Scientist: The target is a bacterial P-II family nitrogen regulator: MKEIKAYIRVEKAVDVLRALDEAGIDGVTLIDVMGMGTLADPQQTKYSIEYVEKYSRISKLEVVCRDEDVHKIVETIRKAAYTGLKGDGMIYVSPVDMVVKIRTGAQGEAALS

The starting design is a 69-residue minibinder: SKLEKELERLIEELKEAMLSWSMNEPPTPEIIKLANQIIEVMKELGMSEGSHIEVEAGGKEIIVFNLFQ

Structure prediction before any mutation:
């Protein structure tokens, strides 16, 4: 089982949620976080101190899925969040050792049903 | 390891600065200063594209540091 975390533009969040719903993906959570970092600028390489201190609200999306669903979910998110401009965000995939549904006590993939 | 300890120290200072801050407000000057220091240490550590650090404090406020290329 895997956790997928996506940090995306706030204005793309609805499009991503809609795309995931149309793909039959449930159990998606969304929160806003404050994103901070240097903008990559080819003319201001890693030694520049002239970076503007940039911050912005971004949307953090989380979903837990079966390993077989990872590629579909990642591509669904990537396509719906895409603009082609810097700041489109990032998707991280990591293992999940255990999932437990609180209401039923179901564990593992059974918790996802 | 001196840089890793510096990063840990800066993160703890940032968490303290975040205790009186809300994401509904702009980051304070102290938060911006610490954030720039964290970014510089991340670069000096050679952290690659796709690296991220989440810092959560107090009232569930989260700052995410990314080194995008």
């Amino acid at each position: 089982m895997k956790e997928i975390k996506a940090y995306i533009r706030v204005e793309k969040a609805v499009d991503v949620l809609r795309a995931l719903d149309e793909a039959g993906i449930d159990g998606v959570t969304l929160i806003d976080v404050m994103g901070m970092g240097t903008l990559a600028d080819p003319q201001q390489t890693k030694y520049s101190i002239e970076y503007v201190e940039k911050y912005s609200r971004i949307s953090k999306l989380e979903v837990v899925c079966r390993d077989e669903d990872v590629h579909k979910i990642v591509e669904t998110i990537r396509k719906a969040a895409y603009t082609g401009l810097k700041g489109d965000g990032m998707i991280y995939v990591s293992p999940v050792d255990m999932v437990v549904k609180i209401r039923t006590g179901a564990q593992g993939e059974a918790a996802l049903s | 390891s001196k840089l890793e300890k510096e990063l840990e120290r800066l993160i703890e200072e940032l968490k303290e600065a975040m205790l009186s801050w809300s994401m509904n407000e702009p980051p304070t000057p102290e938060i911006i200063k610490l954030a720039n220091q964290i970014i510089e240490v991340m670069k000096e550590l050679g952290m690659s594209e796709g690296s991220h650090i989440e810092v959560e404090a107090g009232g569930k406020e989260i700052i995410v540091f990314n080194l995008f290329q």

How does it sit?

Colleague: Every structure and effect here is computed by a predictive model, not measured. The binder's second strand pairs with a target strand, with I62, V64 and the following loop's N66 making backbone hydrogen bonds to target M34 or M36. On its first strand, H52 hydrogen-bonds to target K5, and E54 forms a salt bridge with target K60.

Scientist: Might the M23P+I63V variant bind more poorly?

Colleague: No; predicted binding is similar, so the start remains the current lead. Proline gives up most of the loop's packing on target D32, V33 and M34. Perhaps in compensation, the pose shifts and V63 pairs with the backbone of target M34 and M36.

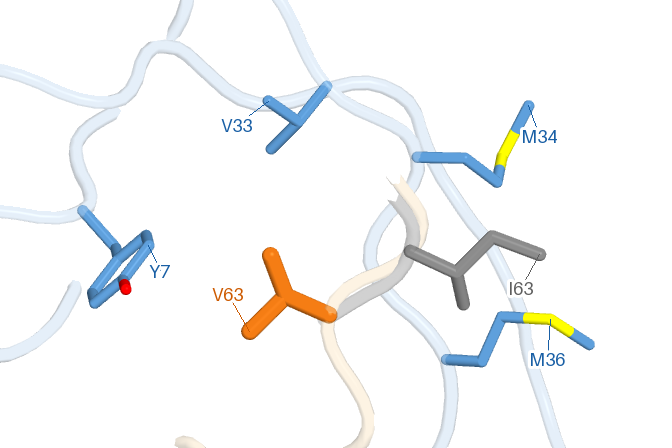
I63V beside target Y7, V33, M34 and M36, with the old side chain gray, the new orange and the target blue. Dashes in these pictures mark polar contacts in a single prediction; only those that persist from model to model count as bonds in the text.

Scientist: How would binding shift with N66I?

Colleague: It is predicted to strengthen greatly, making this the current lead. Residue 66 loses its backbone bond to target M36 and only grazes target T38. The strand slides so that I63 takes over V64's pairing, while I31 and A35 on the binder's second helix pack against target M36. The benefit probably comes from this rearrangement.

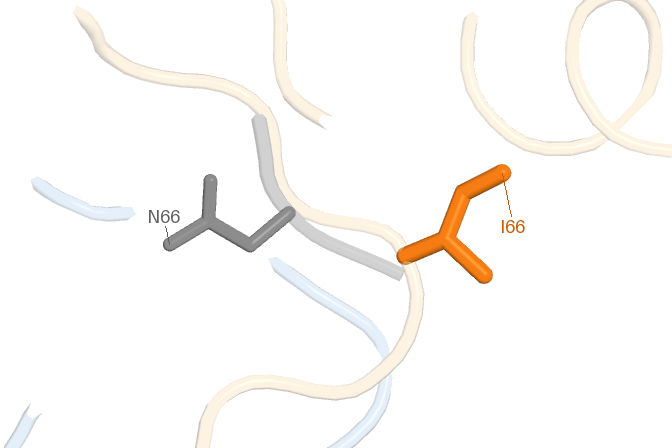
N66I, with the old binder overlaid on the new pose.

Scientist: Could M23F weaken the interaction?

Colleague: Unlikely; it is expected to stay similar, so M23 stays. Phenylalanine adds target D32 and R57 to this loop position's contacts, but binder I39 leaves target T38, possibly offsetting that.

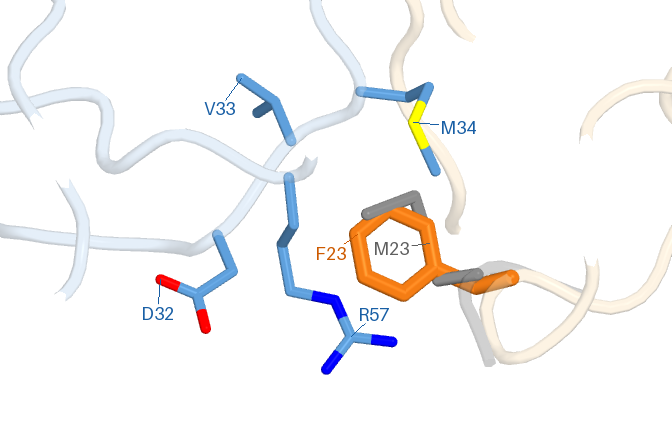
M23F beside target D32, V33, M34 and R57.

Scientist: Tell me if I66Q compromises binding.

Colleague: Yes, severely, in the prediction. Glutamine restores the backbone bond to target M36, binder I62 pairs with target M34 again, and binder I31 loses its packing. This resembles a return to the starting arrangement.

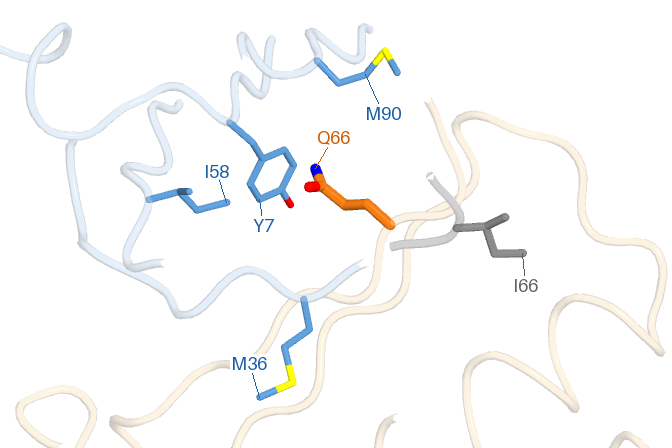
I66Q near target Y7, M36, I58 and M90, with the old binder overlaid on the new pose.

Scientist: For N24Y+A35L, which way does binding move?

Colleague: Sharply downward, as modelled, with no reliable pose to explain why. In the current lead, N24 hydrogen-bonds to target R57 and A35 rests against target M36. Losing that bond or crowding the methionine could each contribute.

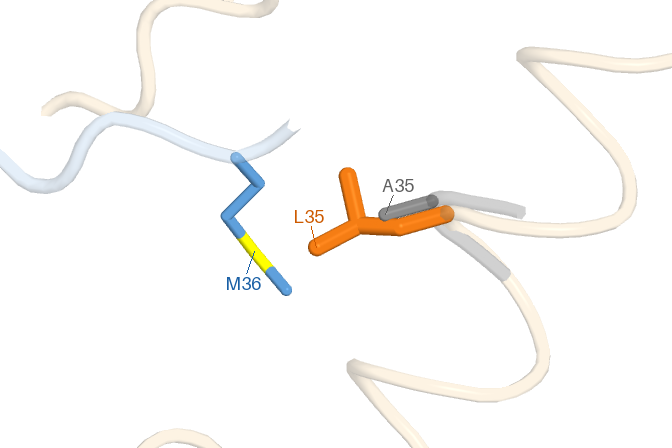
A35L beside target M36, with the variant overlaid on the earlier pose.

Scientist: Might M23P+I63V bind more poorly now that I66 is present?

Colleague: Yes, much poorer binding is expected. V63 keeps isoleucine's contacts, while proline again sheds the loop's packing on target V33 and M34. Perhaps nothing compensates now that the strand has already slid, though the trial doesn't separate the two mutations.

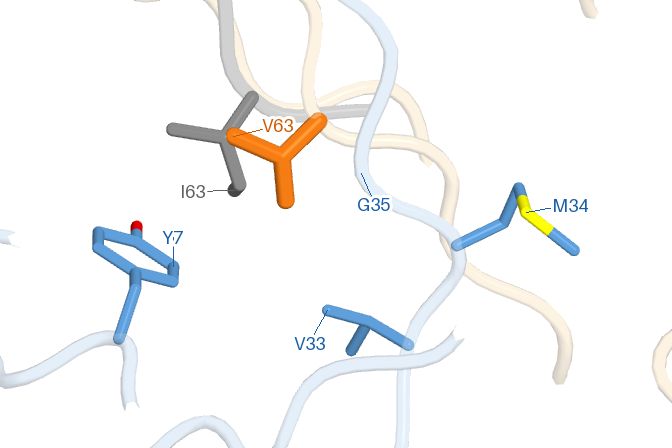
I63V beside target Y7, V33, M34 and G35.

Scientist: How would binding shift with I66S?

Colleague: It is predicted to weaken. Like asparagine and glutamine, serine bonds to the backbone of target M36, and binder I31 loses that methionine. All three polar residues seem to favor the starting alignment.

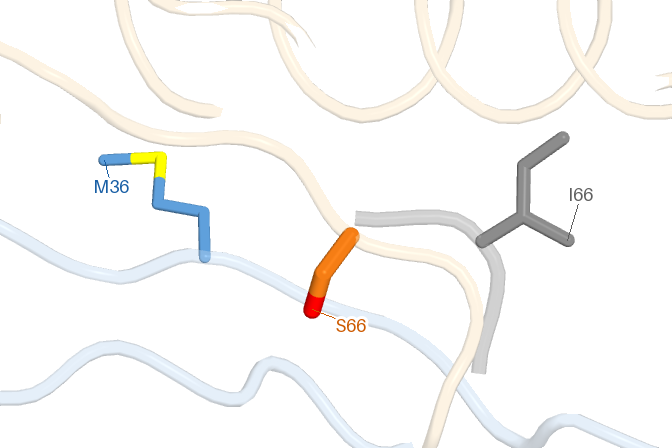
I66S beside target M36.

Scientist: Could F65W+L67I weaken the interaction?

Colleague: Yes, weakening is expected. Tryptophan keeps its packing on target Y7 and I58 but loses target G35, so the larger ring may fit less well. Binder residue 67 also trades packing on target L39 for a backbone bond to target T38, and either change could be responsible.

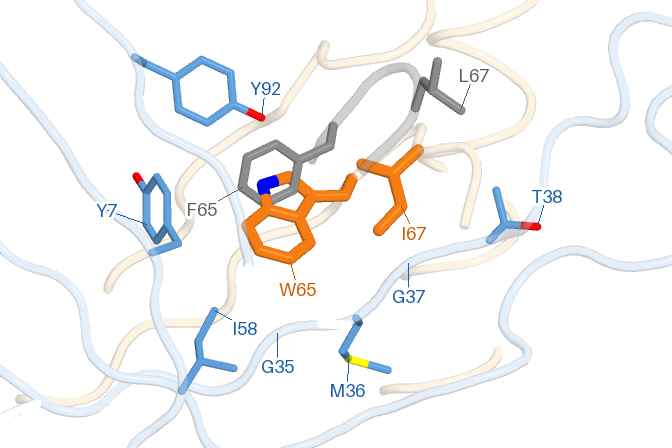
F65W+L67I among target Y7, G35, M36, G37, T38, I58 and Y92.

Scientist: Tell me if I31Y+I32H compromises binding.

Colleague: Yes, the predicted loss is large, and no dependable pose emerges. Both isoleucines pack against target M36 in the current lead. More polar, rigid rings probably suit that hydrophobic spot poorly.

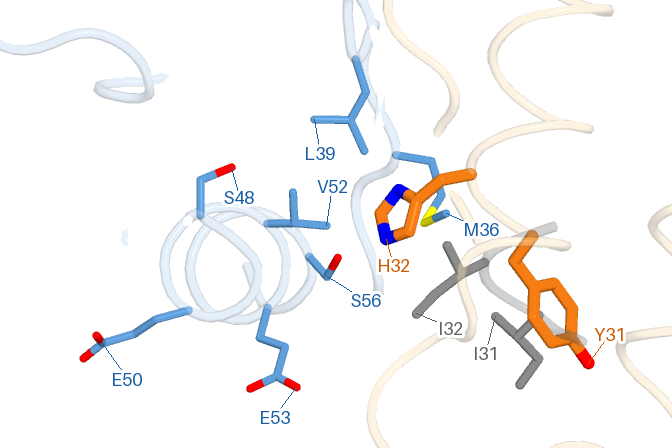
I31Y+I32H near target M36, L39, V52 and E53.

Scientist: For S22D+E54T, indicate the direction of any change.

Colleague: Steeply downward, by prediction. Binder residue 22 has no lasting target contact either way. E54, however, forms salt bridges with target K5 and K60 and a hydrogen bond with target Y7. Short, neutral threonine merely brushes that tyrosine, making it the likelier cause.

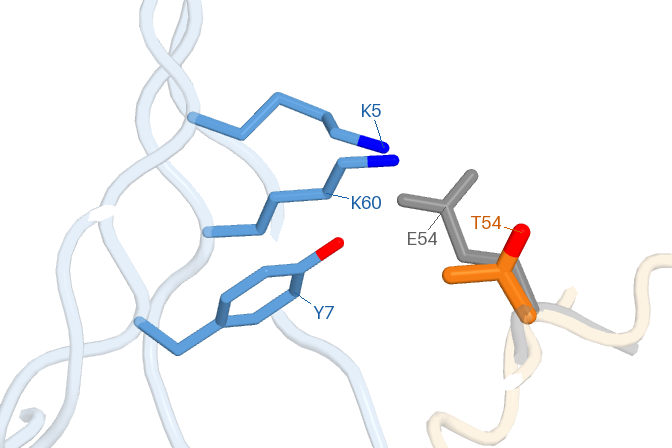
E54T beside target K5, Y7 and K60.

Scientist: Might the N36G+G50D variant bind more poorly?

Colleague: No; it is expected to bind better and becomes the current lead. Binder residue 36, in the second helix, has no consistent contact before or after, and loop residue 50 keeps its backbone hydrogen bond to target Y92. The contacts don't explain the gain.

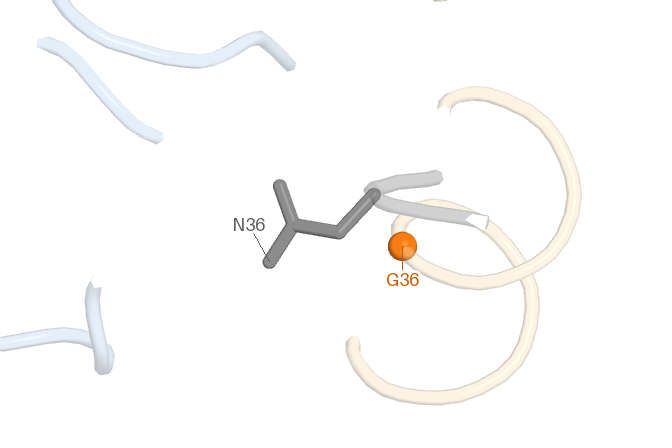
N36G, with no target residue near enough to draw.

Scientist: How would binding shift with H52V+I63D?

Colleague: It is predicted to strengthen, and both mutations join the current lead. V52 still packs on target Y92 but loses histidine's hydrogen bonds to target K5 and Y7. D63 preserves the strand pairing, hydrogen-bonds to target Y7 as binder E54 lets go of it, and adds a salt bridge to target K60. An acid plausibly suits this lysine-bearing patch, though neither mutation is tested alone.

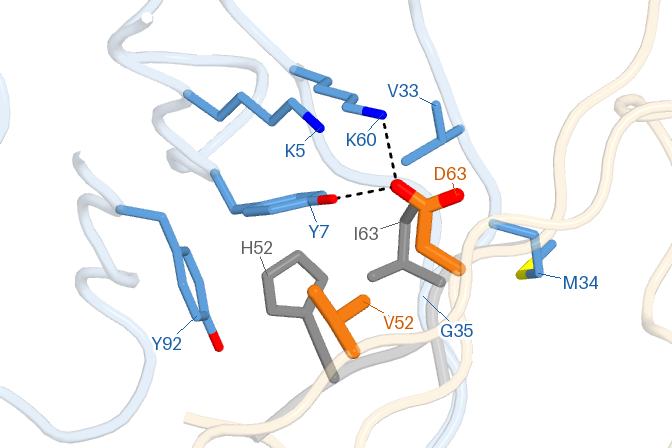
H52V+I63D among target K5, Y7, V33, M34, G35, K60 and Y92.

Scientist: Could E40K+D63V weaken the interaction?

Colleague: Yes, a large loss is expected. Binder residue 40 makes no regular target contact in either form. Valine cannot reproduce aspartate's bonds to target Y7 and K60, and the pose shifts, with binder I62 pairing with target M34 again. That suggests D63 helps hold the strand's alignment.

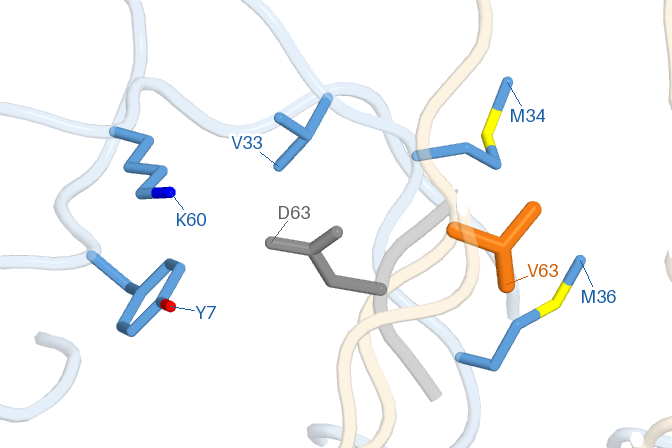
D63V beside target Y7, V33, M34, M36 and K60.

Scientist: Tell me if K43M+F68R compromises binding.

Colleague: Yes, modelled binding is far weaker. Binder residue 43 has no steady partner either way, but F68 nestles among target G35, G37, K54, Y55 and I58. Arginine only skims target T38 and M90, so losing the aromatic anchor probably matters most.

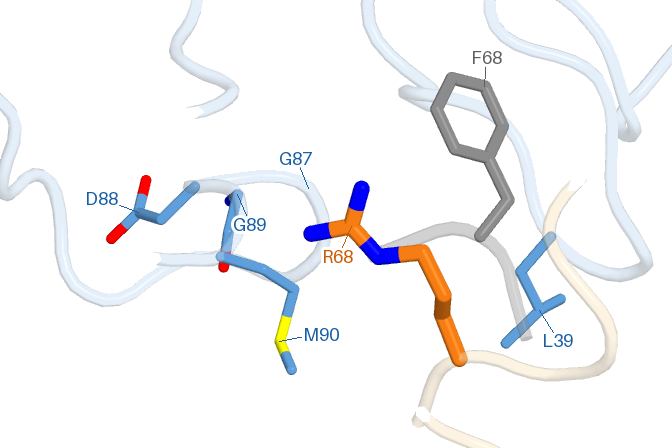
F68R near target L39, G87, D88, G89 and M90, with the old binder overlaid on the new pose.

Scientist: For G36W+D50V, which way does binding move?

Colleague: Far downward in the prediction, leaving the pose uncertain. Binder G36 lightly touches target Y51 and V52, so tryptophan may lack room. Valine could also distort the loop that bonds to target Y92.

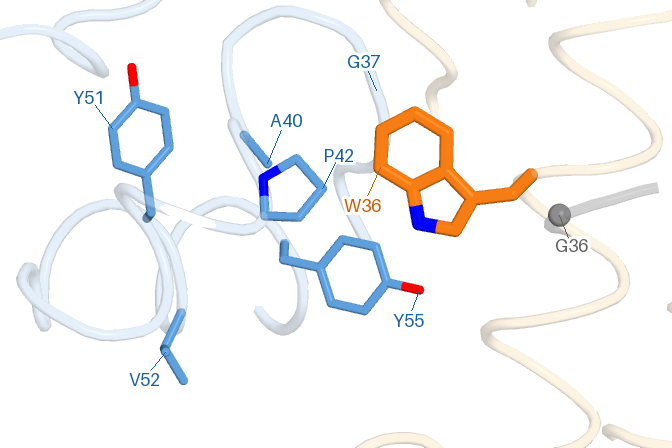
G36W near target G37, A40, P42, Y51, V52 and Y55.

Scientist: Might D50F alone bind more poorly?

Colleague: Yes, far poorer binding is expected, again without a reliable pose. Glycine and aspartate both support the backbone bond to target Y92. Both suit tight turns, so this loop may need a shape that phenylalanine disfavors.

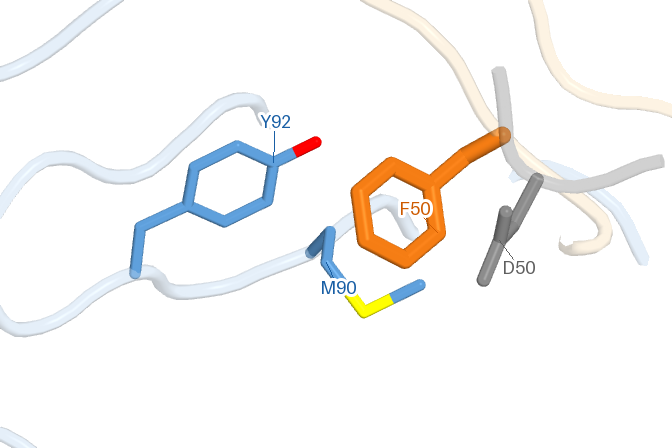
D50F beside target M90 and Y92.

Scientist: How would binding shift with E54Q?

Colleague: It is predicted to weaken greatly, with no trustworthy pose. Glutamine keeps glutamate's size but lacks its charge. The salt bridges to target K5 and K60 therefore appear to outweigh any repulsion from nearby target E62.

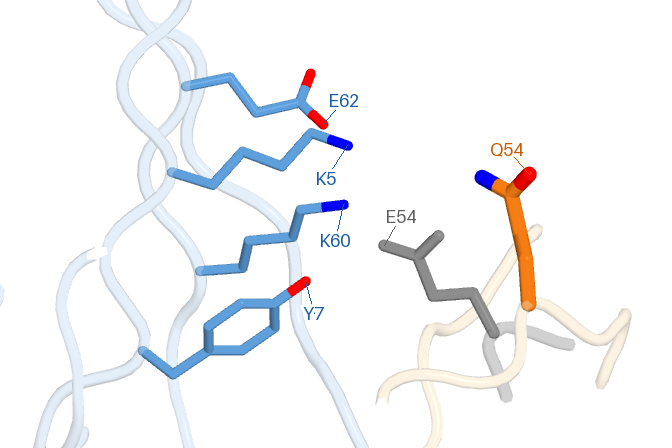
E54Q beside target K5, Y7, K60 and E62.

Scientist: Which design comes out best overall?

Colleague: The one carrying N36G+G50D+H52V+I63D+N66I, which has a confidently modelled interface and is predicted to bind far better than the start: SKLEKELERLIEELKEAMLSWSMNEPPTPEIIKLAGQIIEVMKELGMSEDSVIEVEAGGKEIDVFILFQ

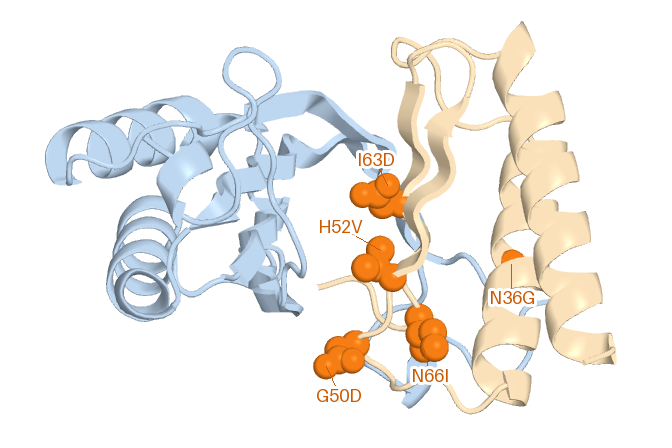
The final complex, with the target pale blue, the binder pale orange and side chains that differ from the start as orange spheres.

Scientist: What does this target want from a binder?

Colleague: The predictions favor a strand paired along target M34 and M36, in the alignment seen with isoleucine at binder position 66. They favor acids at binder 54 and probably 63, facing the target's K5 and K60 patch. Hydrophobic packing appears to carry the rest, with binder I31, I32 and A35 around target M36, and binder F65 and F68 against target I58, though these positions change only in paired mutations.

They disfavor polar residues at binder 66, removing the charge at 54, and a bulky hydrophobic residue at 50. Less certainly, they argue against proline at 23, arginine at 68, and enlarging the side chains where the second helix faces the target.